# A nanobody against an archaeal ASCH domain

The surface our nanobody covers combines a lysine- and arginine-rich loop, exposed strands and a helix bearing both acidic and greasy side chains. It belongs to an ASCH domain-containing protein from the TACK group of archaea.

The target: MRKMKFKLEYLKLLKMGKKRSTIRLEKKYREGEVIYLADTSGRIYGKARVSKIIEKSLNELDDVDALIDGFEDLQELKNALSNIYGEISDRQTIYIYYLDIIGWWKEPT

The starting nanobody: QVQLVESGGALVQPGGSLRLSCAASGFNSDKALMRWYRQAPGKEREWVAGMLFLTNSPSYEDSVKGRFTISRDDARNTVYLQMNSLKPEDTAVYYCNVIYKREYWGQGTQVTVSS

Backbone model:
Amino acid sequence: MRKMKFKLEYLKLLKMGKKRSTIRLEKKYREGEVIYLADTSGRIYGKARVSKIIEKSLNELDDVDALIDGFEDLQELKNALSNIYGEISDRQTIYIYYLDIIGWWKEPT
Amino acid sequence: QVQLVESGGALVQPGGSLRLSCAASGFNSDKALMRWYRQAPGKEREWVAGMLFLTNSPSYEDSVKGRFTISRDDARNTVYLQMNSLKPEDTAVYYCNVIYKREYWGQGTQVTVSS
């Protein structure tokens, strides 16, 4: 079972039900795969299932994608992505991983 | 324009059941995320359950798992929260929330569980 790493603040949003997806530049996980929810140092907090993967170009993201990912709007999401990955082409392939939370073993604090 | 109307809140005894409804108008999308939140007096609003329409998959806060069930009726554009084995700590105003192009909130429905 592989780890999916998050900043602690995003683990909090997942636990609060405000975030139901994560957006990555790599196709790494498979639909139906169960993964550990981990922080950036690899500490495990819970488990989720990758319930669906949607492949898009960056310019195909919209405000609904951003809201489900835990952001206030598309601009906030794009700012977060560029903070993580630097400048990203509008044609950059991205992957939206939708997550079904299975359970939590410890509180993300 | 999206509008959400909650109903079904009532006074019930511990161990009882209620079914909350959230009637939605102004949207029809497989991409929506519908959520239930609750807020007890003097406490922060907390997430209870969600339904991601894209995957038709429910999710639940740990304290309600096995007792609460979220479901939807596409023909009536309505989402339900079936609440079983109710406890006094479930007492709160329950809010429907939907993400569809933006975030929308209902006005809430009161659930009171008391002996």
């Amino acid at each position: 079972m592989r780890k999916m790493k998050f900043k602690l603040e995003y683990l909090k949003l997942l636990k609060m039900g405000k975030k139901r997806s994560t957006i990555r530049l790599e196709k790494k996980y498979r639909e139906g795969e169960v993964i550990y929810l981990a922080d950036t140092s690899g500490r495990i907090y819970g488990k989720a299932r990758v319930s669906k993967i949607i492949e898009k170009s960056l310019n195909e993201l919209d405000d609904v994608d951003a809201l489900i990912d835990g952001f206030e709007d598309l601009q906030e999401l794009k700012n977060a992505l560029s903070n993580i990955y630097g400048e990203i082409s509008d044609r950059q392939t991205i992957y939206i991983y939708y997550l079904d939370i299975i359970g939590w073993w410890k509180e993300p604090t | 324009q999206v509008q959400l109307v909650e109903s079904g809140g009532a006074l019930v005894q511990p161990g009882g059941s209620l079914r909350l409804s959230c009637a939605a108008s102004g949207f029809n999308s497989d991409k929506a995320l519908m959520r239930w939140y609750r807020q007890a007096p003097g406490k922060e609003r907390e997430w209870v359950a969600g339904m991601l329409f894209l995957t038709n998959s429910p999710s639940y806060e740990d304290s309600v798992k096995g007792r609460f069930t979220i479901s939807r009726d596409d023909a009536r554009n309505t989402v339900y929260l079936q609440m079983n084995s109710l406890k006094p700590e479930d007492t709160a105003v329950y809010y429907c929330n939907v993400i569809y192009k933006r975030e929308y909130w209902g006005q809430g429905t009161q659930v009171t569980v008391s002996s």

We number each chain sequentially, without an antibody scheme. Every structure and binding outcome here comes from computation, and nothing has been measured.

At the outset, the binder's CDR2 lies across the strands near target Lys52 and Tyr98, while CDR1 and CDR3 reach the helix around target Val64 and Leu67. Each variant is built on, and compared with, the best design so far, which we call the reference.

## R35D

With R35D in CDR1, computed binding goes down. The original arginine only grazes target Gly17 and Lys18, and the aspartate variant cannot be placed reliably on the target. So light a contact does little to explain the loss, and we keep the arginine.

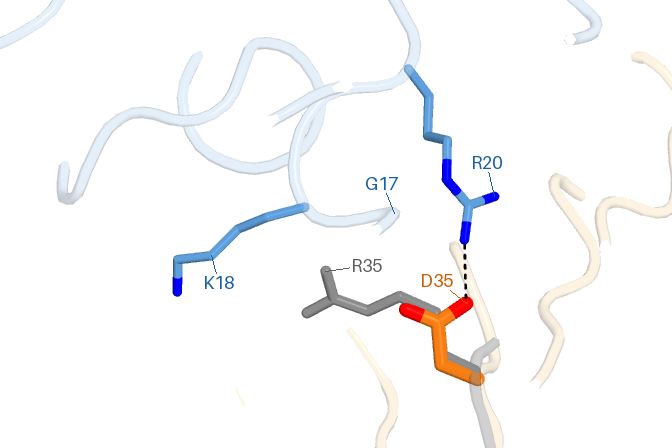
R35D beside target Gly17, Lys18 and Arg20, with the old side chain gray, the new one orange and target residues blue. Each close-up shows one of several predicted models, with close polar atoms joined by dashes; a bond that most other predictions lack is treated as absent in the text.

## G50Y

G50Y, in CDR2, is predicted to weaken binding severely. The binder's Gly50 just brushes target Arg20, and with tyrosine no dependable complex emerges. Perhaps there is no room here for a ring.

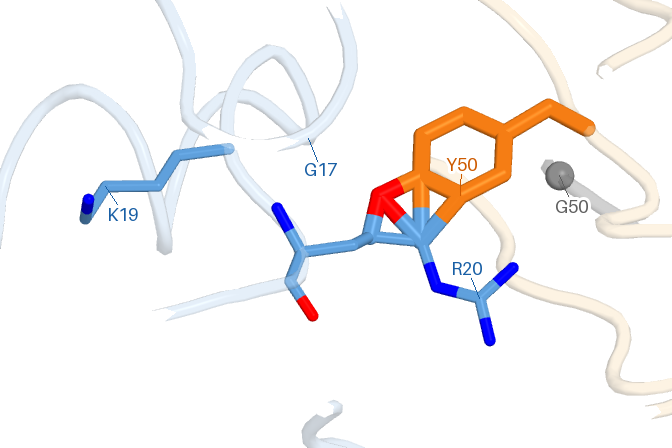
G50Y near target Gly17, Lys19 and Arg20.

## L54V

Predicted affinity holds about level with L54V. Like leucine, valine rests against target Lys52 and Tyr98, so a smaller hydrophobic group seems sufficient for this CDR2 position. Nearby, binder Leu52 picks up target Ile68 and binder Thr55 picks up Tyr98, without net benefit. Leucine stays.

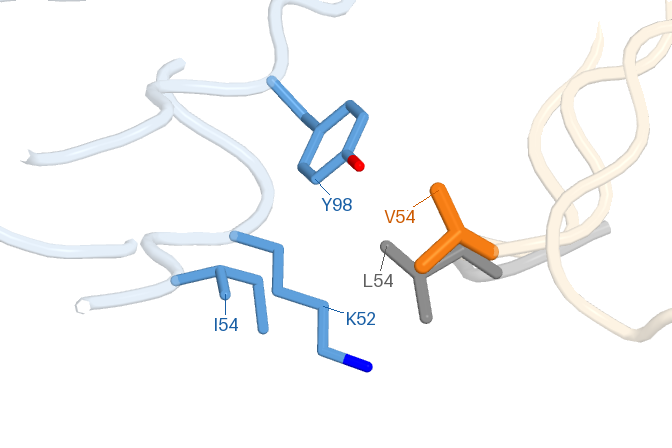
L54V with target Lys52, Ile54 and Tyr98.

## T55K

Next door, T55K makes predicted affinity fall steeply. Threonine sits against target Ser51, whereas the lysine variant finds no convincing pose. A long, positive side chain may be hard to accommodate so close to target Lys52.

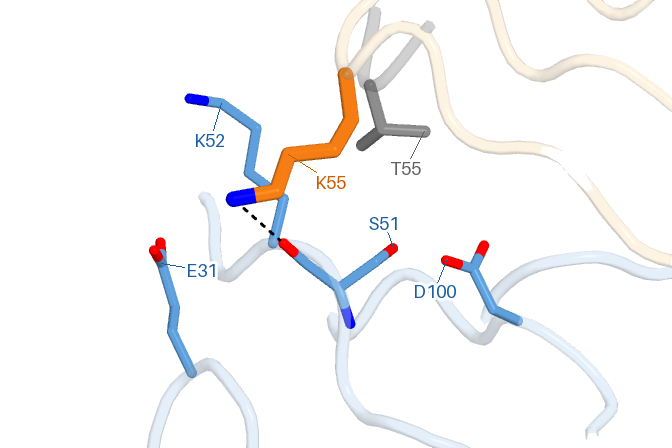
T55K among target Glu31, Ser51, Lys52 and Asp100.

## K31R

K31R, in CDR1, is computed to be favorable and gives us a new reference. Both side chains form salt bridges with target Asp62 and Asp65, lean on Val64 and lie near the like charge of Lys56. Since the partners are unchanged, we can only suppose that arginine's broad guanidinium group engages the two carboxylates better.

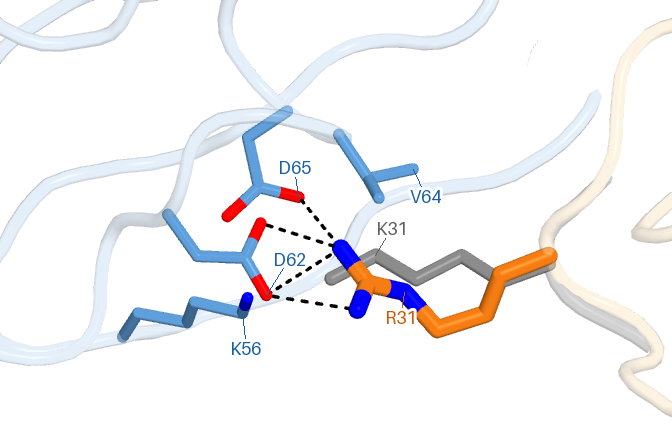
K31R with target Lys56, Asp62, Val64 and Asp65.

## L33Y

Computed binding goes up sharply with L33Y, and this variant becomes the reference. Leucine at this CDR1 position simply lies against target Arg20. Tyrosine keeps that contact and adds a hydrogen bond to the backbone of target Gly17. Its advantage probably lies in offering both a flat face for the arginine and a hydroxyl that reaches the loop.

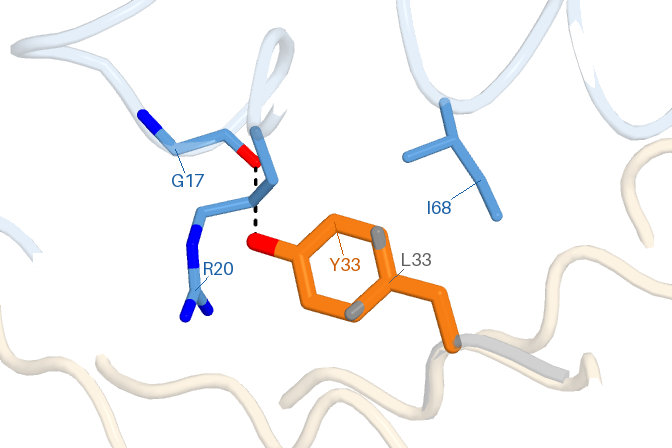
L33Y beside target Gly17, Arg20 and Ile68.

## T55I

T55I is predicted to impair binding, so threonine remains. In the current reference it touches target Ser51 and Lys52, and isoleucine adds Tyr98. Binder Ser57 also gains a backbone hydrogen bond with target Arg20, while binder Asp62 comes near the like charge of target Glu107. That repulsion, or the missing hydroxyl, may outweigh the extra contacts.

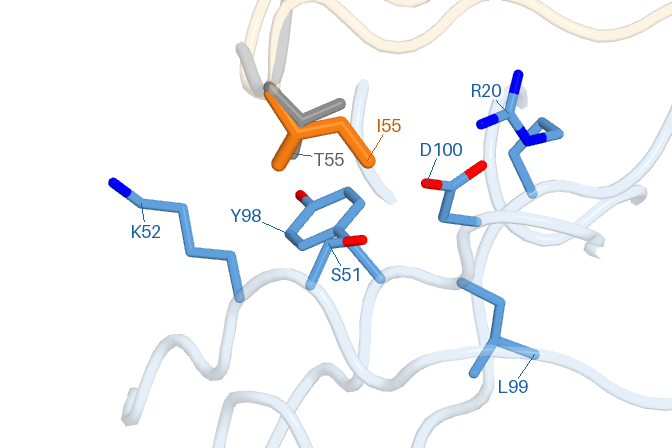
T55I with target Arg20, Ser51, Lys52, Tyr98, Leu99 and Asp100.

## L54I, I99L and K101S

Predicted affinity rises when L54I in CDR2 joins I99L and K101S in CDR3, and we carry all three forward. Binder Ile54 still meets target Lys52 and Tyr98, and binder Leu99 still meets Leu67. Ser101, like the lysine before it, only skims target Asp63, Val64 and Leu67. The one addition is binder Thr55 against target Tyr98. The fit may be subtly better, but we cannot credit any single replacement.

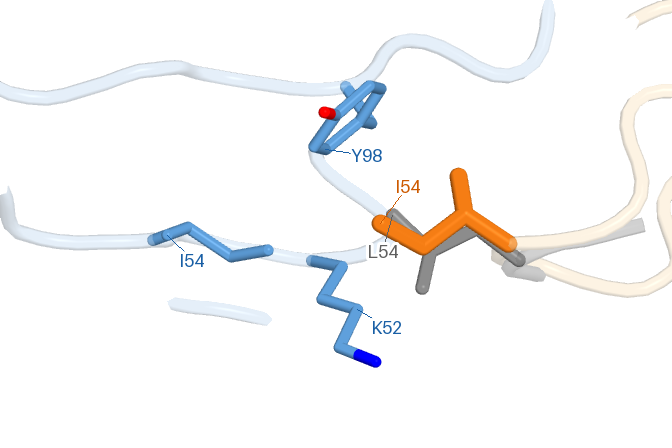
L54I against target Lys52, Ile54 and Tyr98.

## Y33H, R35E and I54R

Together, Y33H, R35E and I54R are computed to be strongly unfavorable. In the reference, binder Tyr33 and Arg35 both hydrogen-bond to the backbone of target Gly17, and binder Ile54 covers Lys52 and Tyr98. The variant has no trustworthy pose. Histidine has less reach, glutamate cannot donate arginine's hydrogen bond, and the new arginine would bring positive charge toward Lys52. Any of these could contribute.

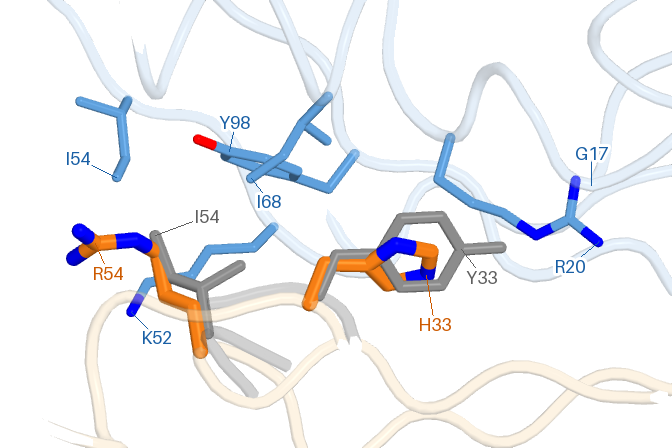
Y33H and I54R laid onto the earlier design's pose, with target Gly17, Arg20, Lys52, Ile54, Ile68 and Tyr98.

## S57R

S57R leaves computed binding essentially unchanged. In CDR2, serine's hydrogen bond to target Asp100 gives way to a salt bridge and packing with the same residue. The cost of desolvating the charges and ordering a long side chain may cancel the benefit. We stay with serine.

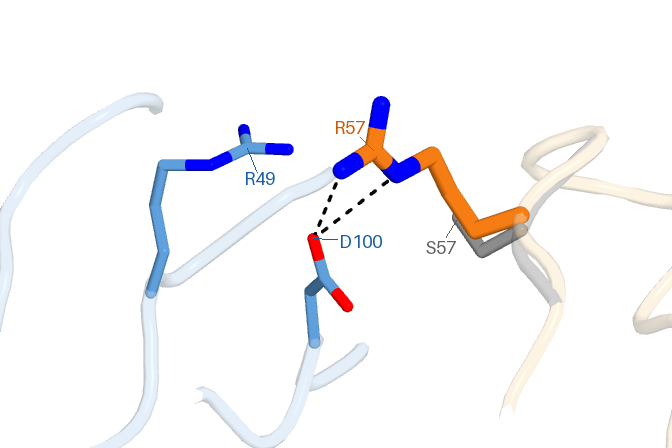
S57R near target Arg49 and Asp100.

## Y100F

Y100F, in CDR3, is predicted to make little difference. The binder's tyrosine rests on target Val64, while phenylalanine makes only glancing contact with Val64 and Leu67. The hydroxyl appears dispensable, but the reference keeps it.

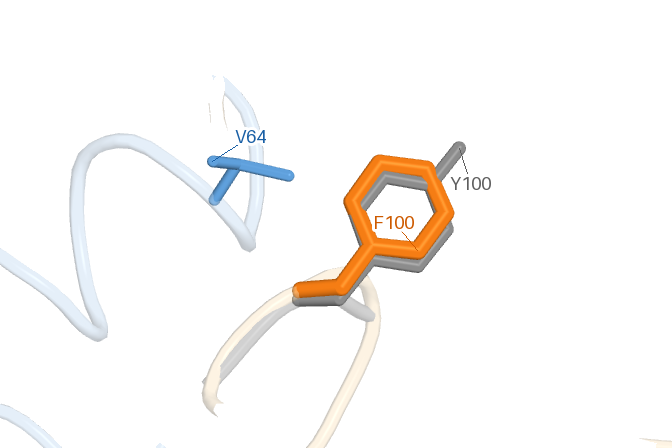
Y100F beside target Val64.

## I54V

With I54V, predicted affinity again barely moves, and isoleucine stays. Valine preserves the contacts with target Lys52 and Tyr98, although binder Ser59 loses its hydrogen bond to target Arg20. As with L54V, the exact size of this aliphatic side chain seems to matter little.

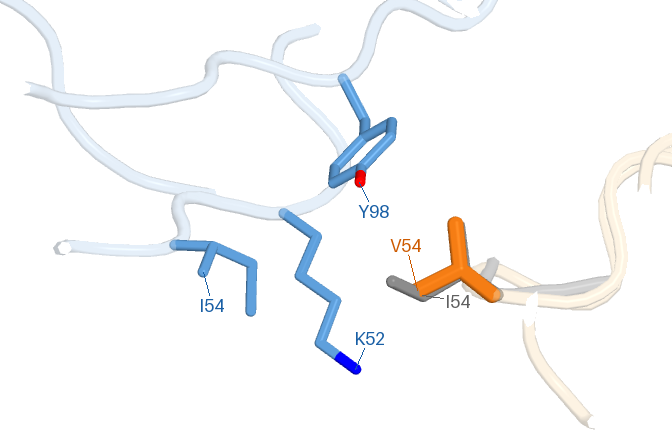
I54V with target Lys52, Ile54 and Tyr98.

## T55Y, S57R and S101W

Combining T55Y, S57R and S101W sends computed binding far down. Binder Tyr55 trades target Ser51 for target Ile54, Arg57 pairs with target Asp100, and Trp101 presses on target Asp62, Asp63 and Val64. Meanwhile, binder Ile54 loses target Lys52, and the salt bridge from binder Asp62 to target Lys15 disappears. Because S57R alone is neutral, we suspect that one or both new rings disturb the nanobody's seating.

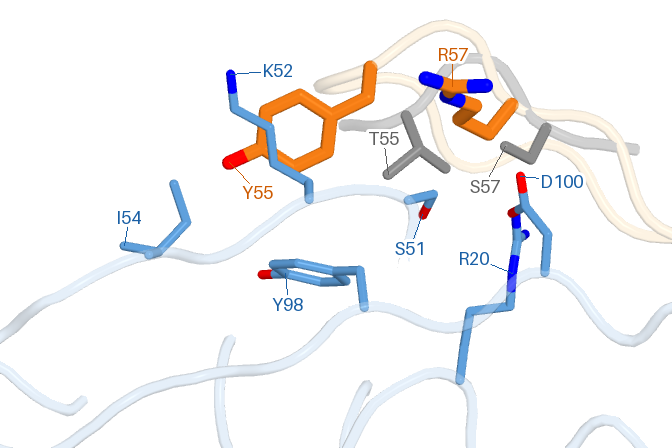
T55Y and S57R with target Arg20, Ser51, Lys52, Ile54, Tyr98 and Asp100.

## R31H, R35G and S59T

The set R31H, R35G and S59T is predicted to weaken binding. Binder His31 keeps target Val64 but has just a hydrogen bond to Asp65 in place of two salt bridges. Binder Gly35 gives up the bond to target Gly17. Thr59, in CDR2, retains the hydrogen bond to target Arg20 and packs against it too. New contacts elsewhere with target Arg20 and Ile68 do not compensate. The lost arginines are the likeliest cause, though we cannot separate the effects.

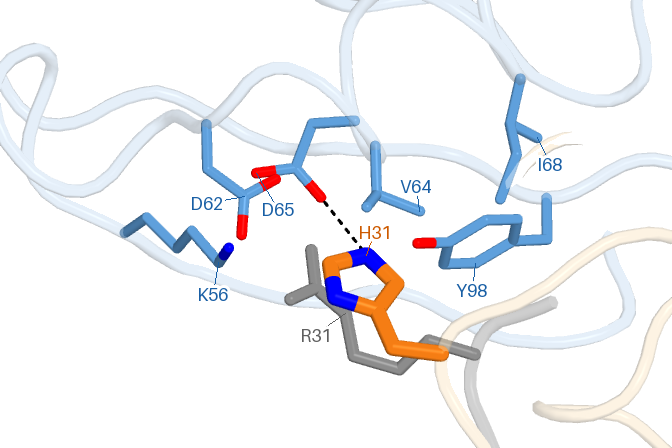
R31H with target Lys56, Asp62, Val64, Asp65, Ile68 and Tyr98.

## S57Q

S57Q is computed to be roughly neutral, so the reference stands. Glutamine hydrogen-bonds to target Asp100 as serine does, and adds some packing. This position seems to accept polar partners of quite different lengths.

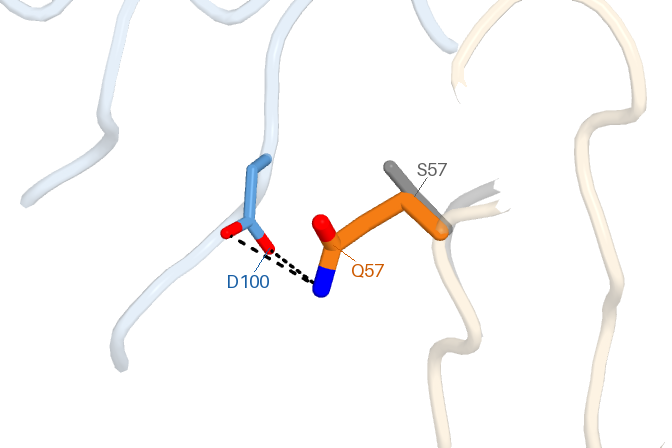
S57Q beside target Asp100.

## Y33D

Predicted affinity falls a long way with Y33D. Aspartate forms a salt bridge with target Arg20, but tyrosine's packing and its hydrogen bond to target Gly17 are gone. Binder Arg35 loses its bond to Gly17 as well, while binder Leu52 gains contact with Arg20. A charge pair apparently cannot substitute for the ring and its hydroxyl.

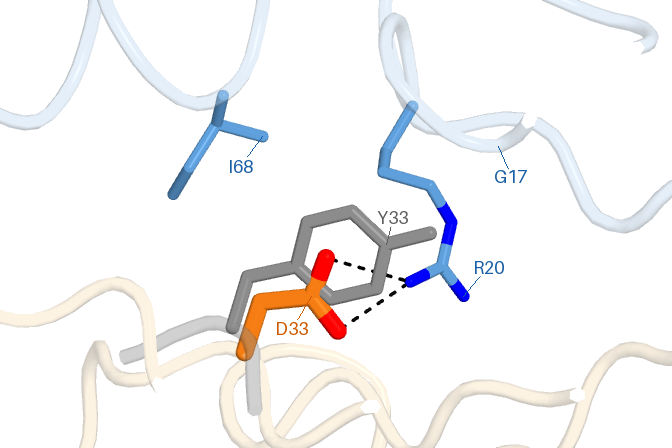
Y33D with target Gly17, Arg20 and Ile68.

## The resulting design

The best design overall carries K31R, L33Y, L54I, I99L and K101S. It is predicted to bind far more strongly than the starting nanobody, with a confidently modelled interface.

Its sequence: QVQLVESGGALVQPGGSLRLSCAASGFNSDRAYMRWYRQAPGKEREWVAGMLFITNSPSYEDSVKGRFTISRDDARNTVYLQMNSLKPEDTAVYYCNVLYSREYWGQGTQVTVSS

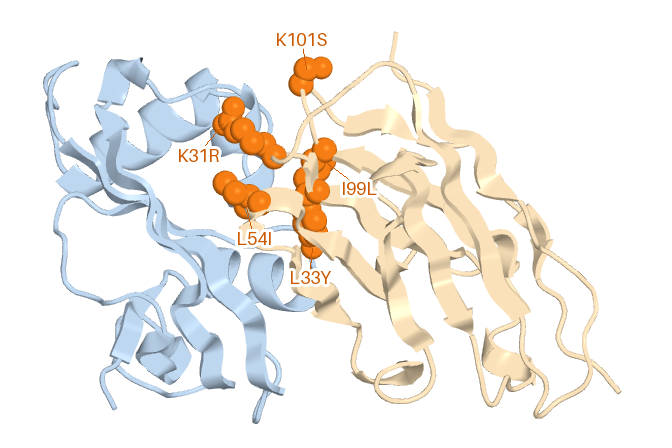
The whole final complex, with the target pale blue, the binder pale orange and side chains that differ from the start as orange spheres.

## What this target wants

At the target's Gly17–Arg20 loop, the predictions favor binder Tyr33, which packs on Arg20 and hydrogen-bonds to the Gly17 backbone, together with Arg35. Binder Trp47, Ser59 and Asp62 add contacts around this region. At the acidic patch of target Asp62 and Asp65, they favor arginine at binder position 31.

On the strands, they favor an aliphatic residue at binder position 54 and the small, polar threonine at 55. Position 57 tolerates serine, glutamine or arginine opposite target Asp100. On the helix, binder Leu52 and Leu99 cover target Ile68 and Leu67, and either tyrosine or phenylalanine serves at binder position 100.

The predictions disfavor aspartate at binder positions 33 and 35, tyrosine in place of Gly50, and lysine or isoleucine at 55. Large rings at 55 and 101 are suspect, though tested only in combination. On this surface, an extra contact or salt bridge does not by itself raise predicted affinity.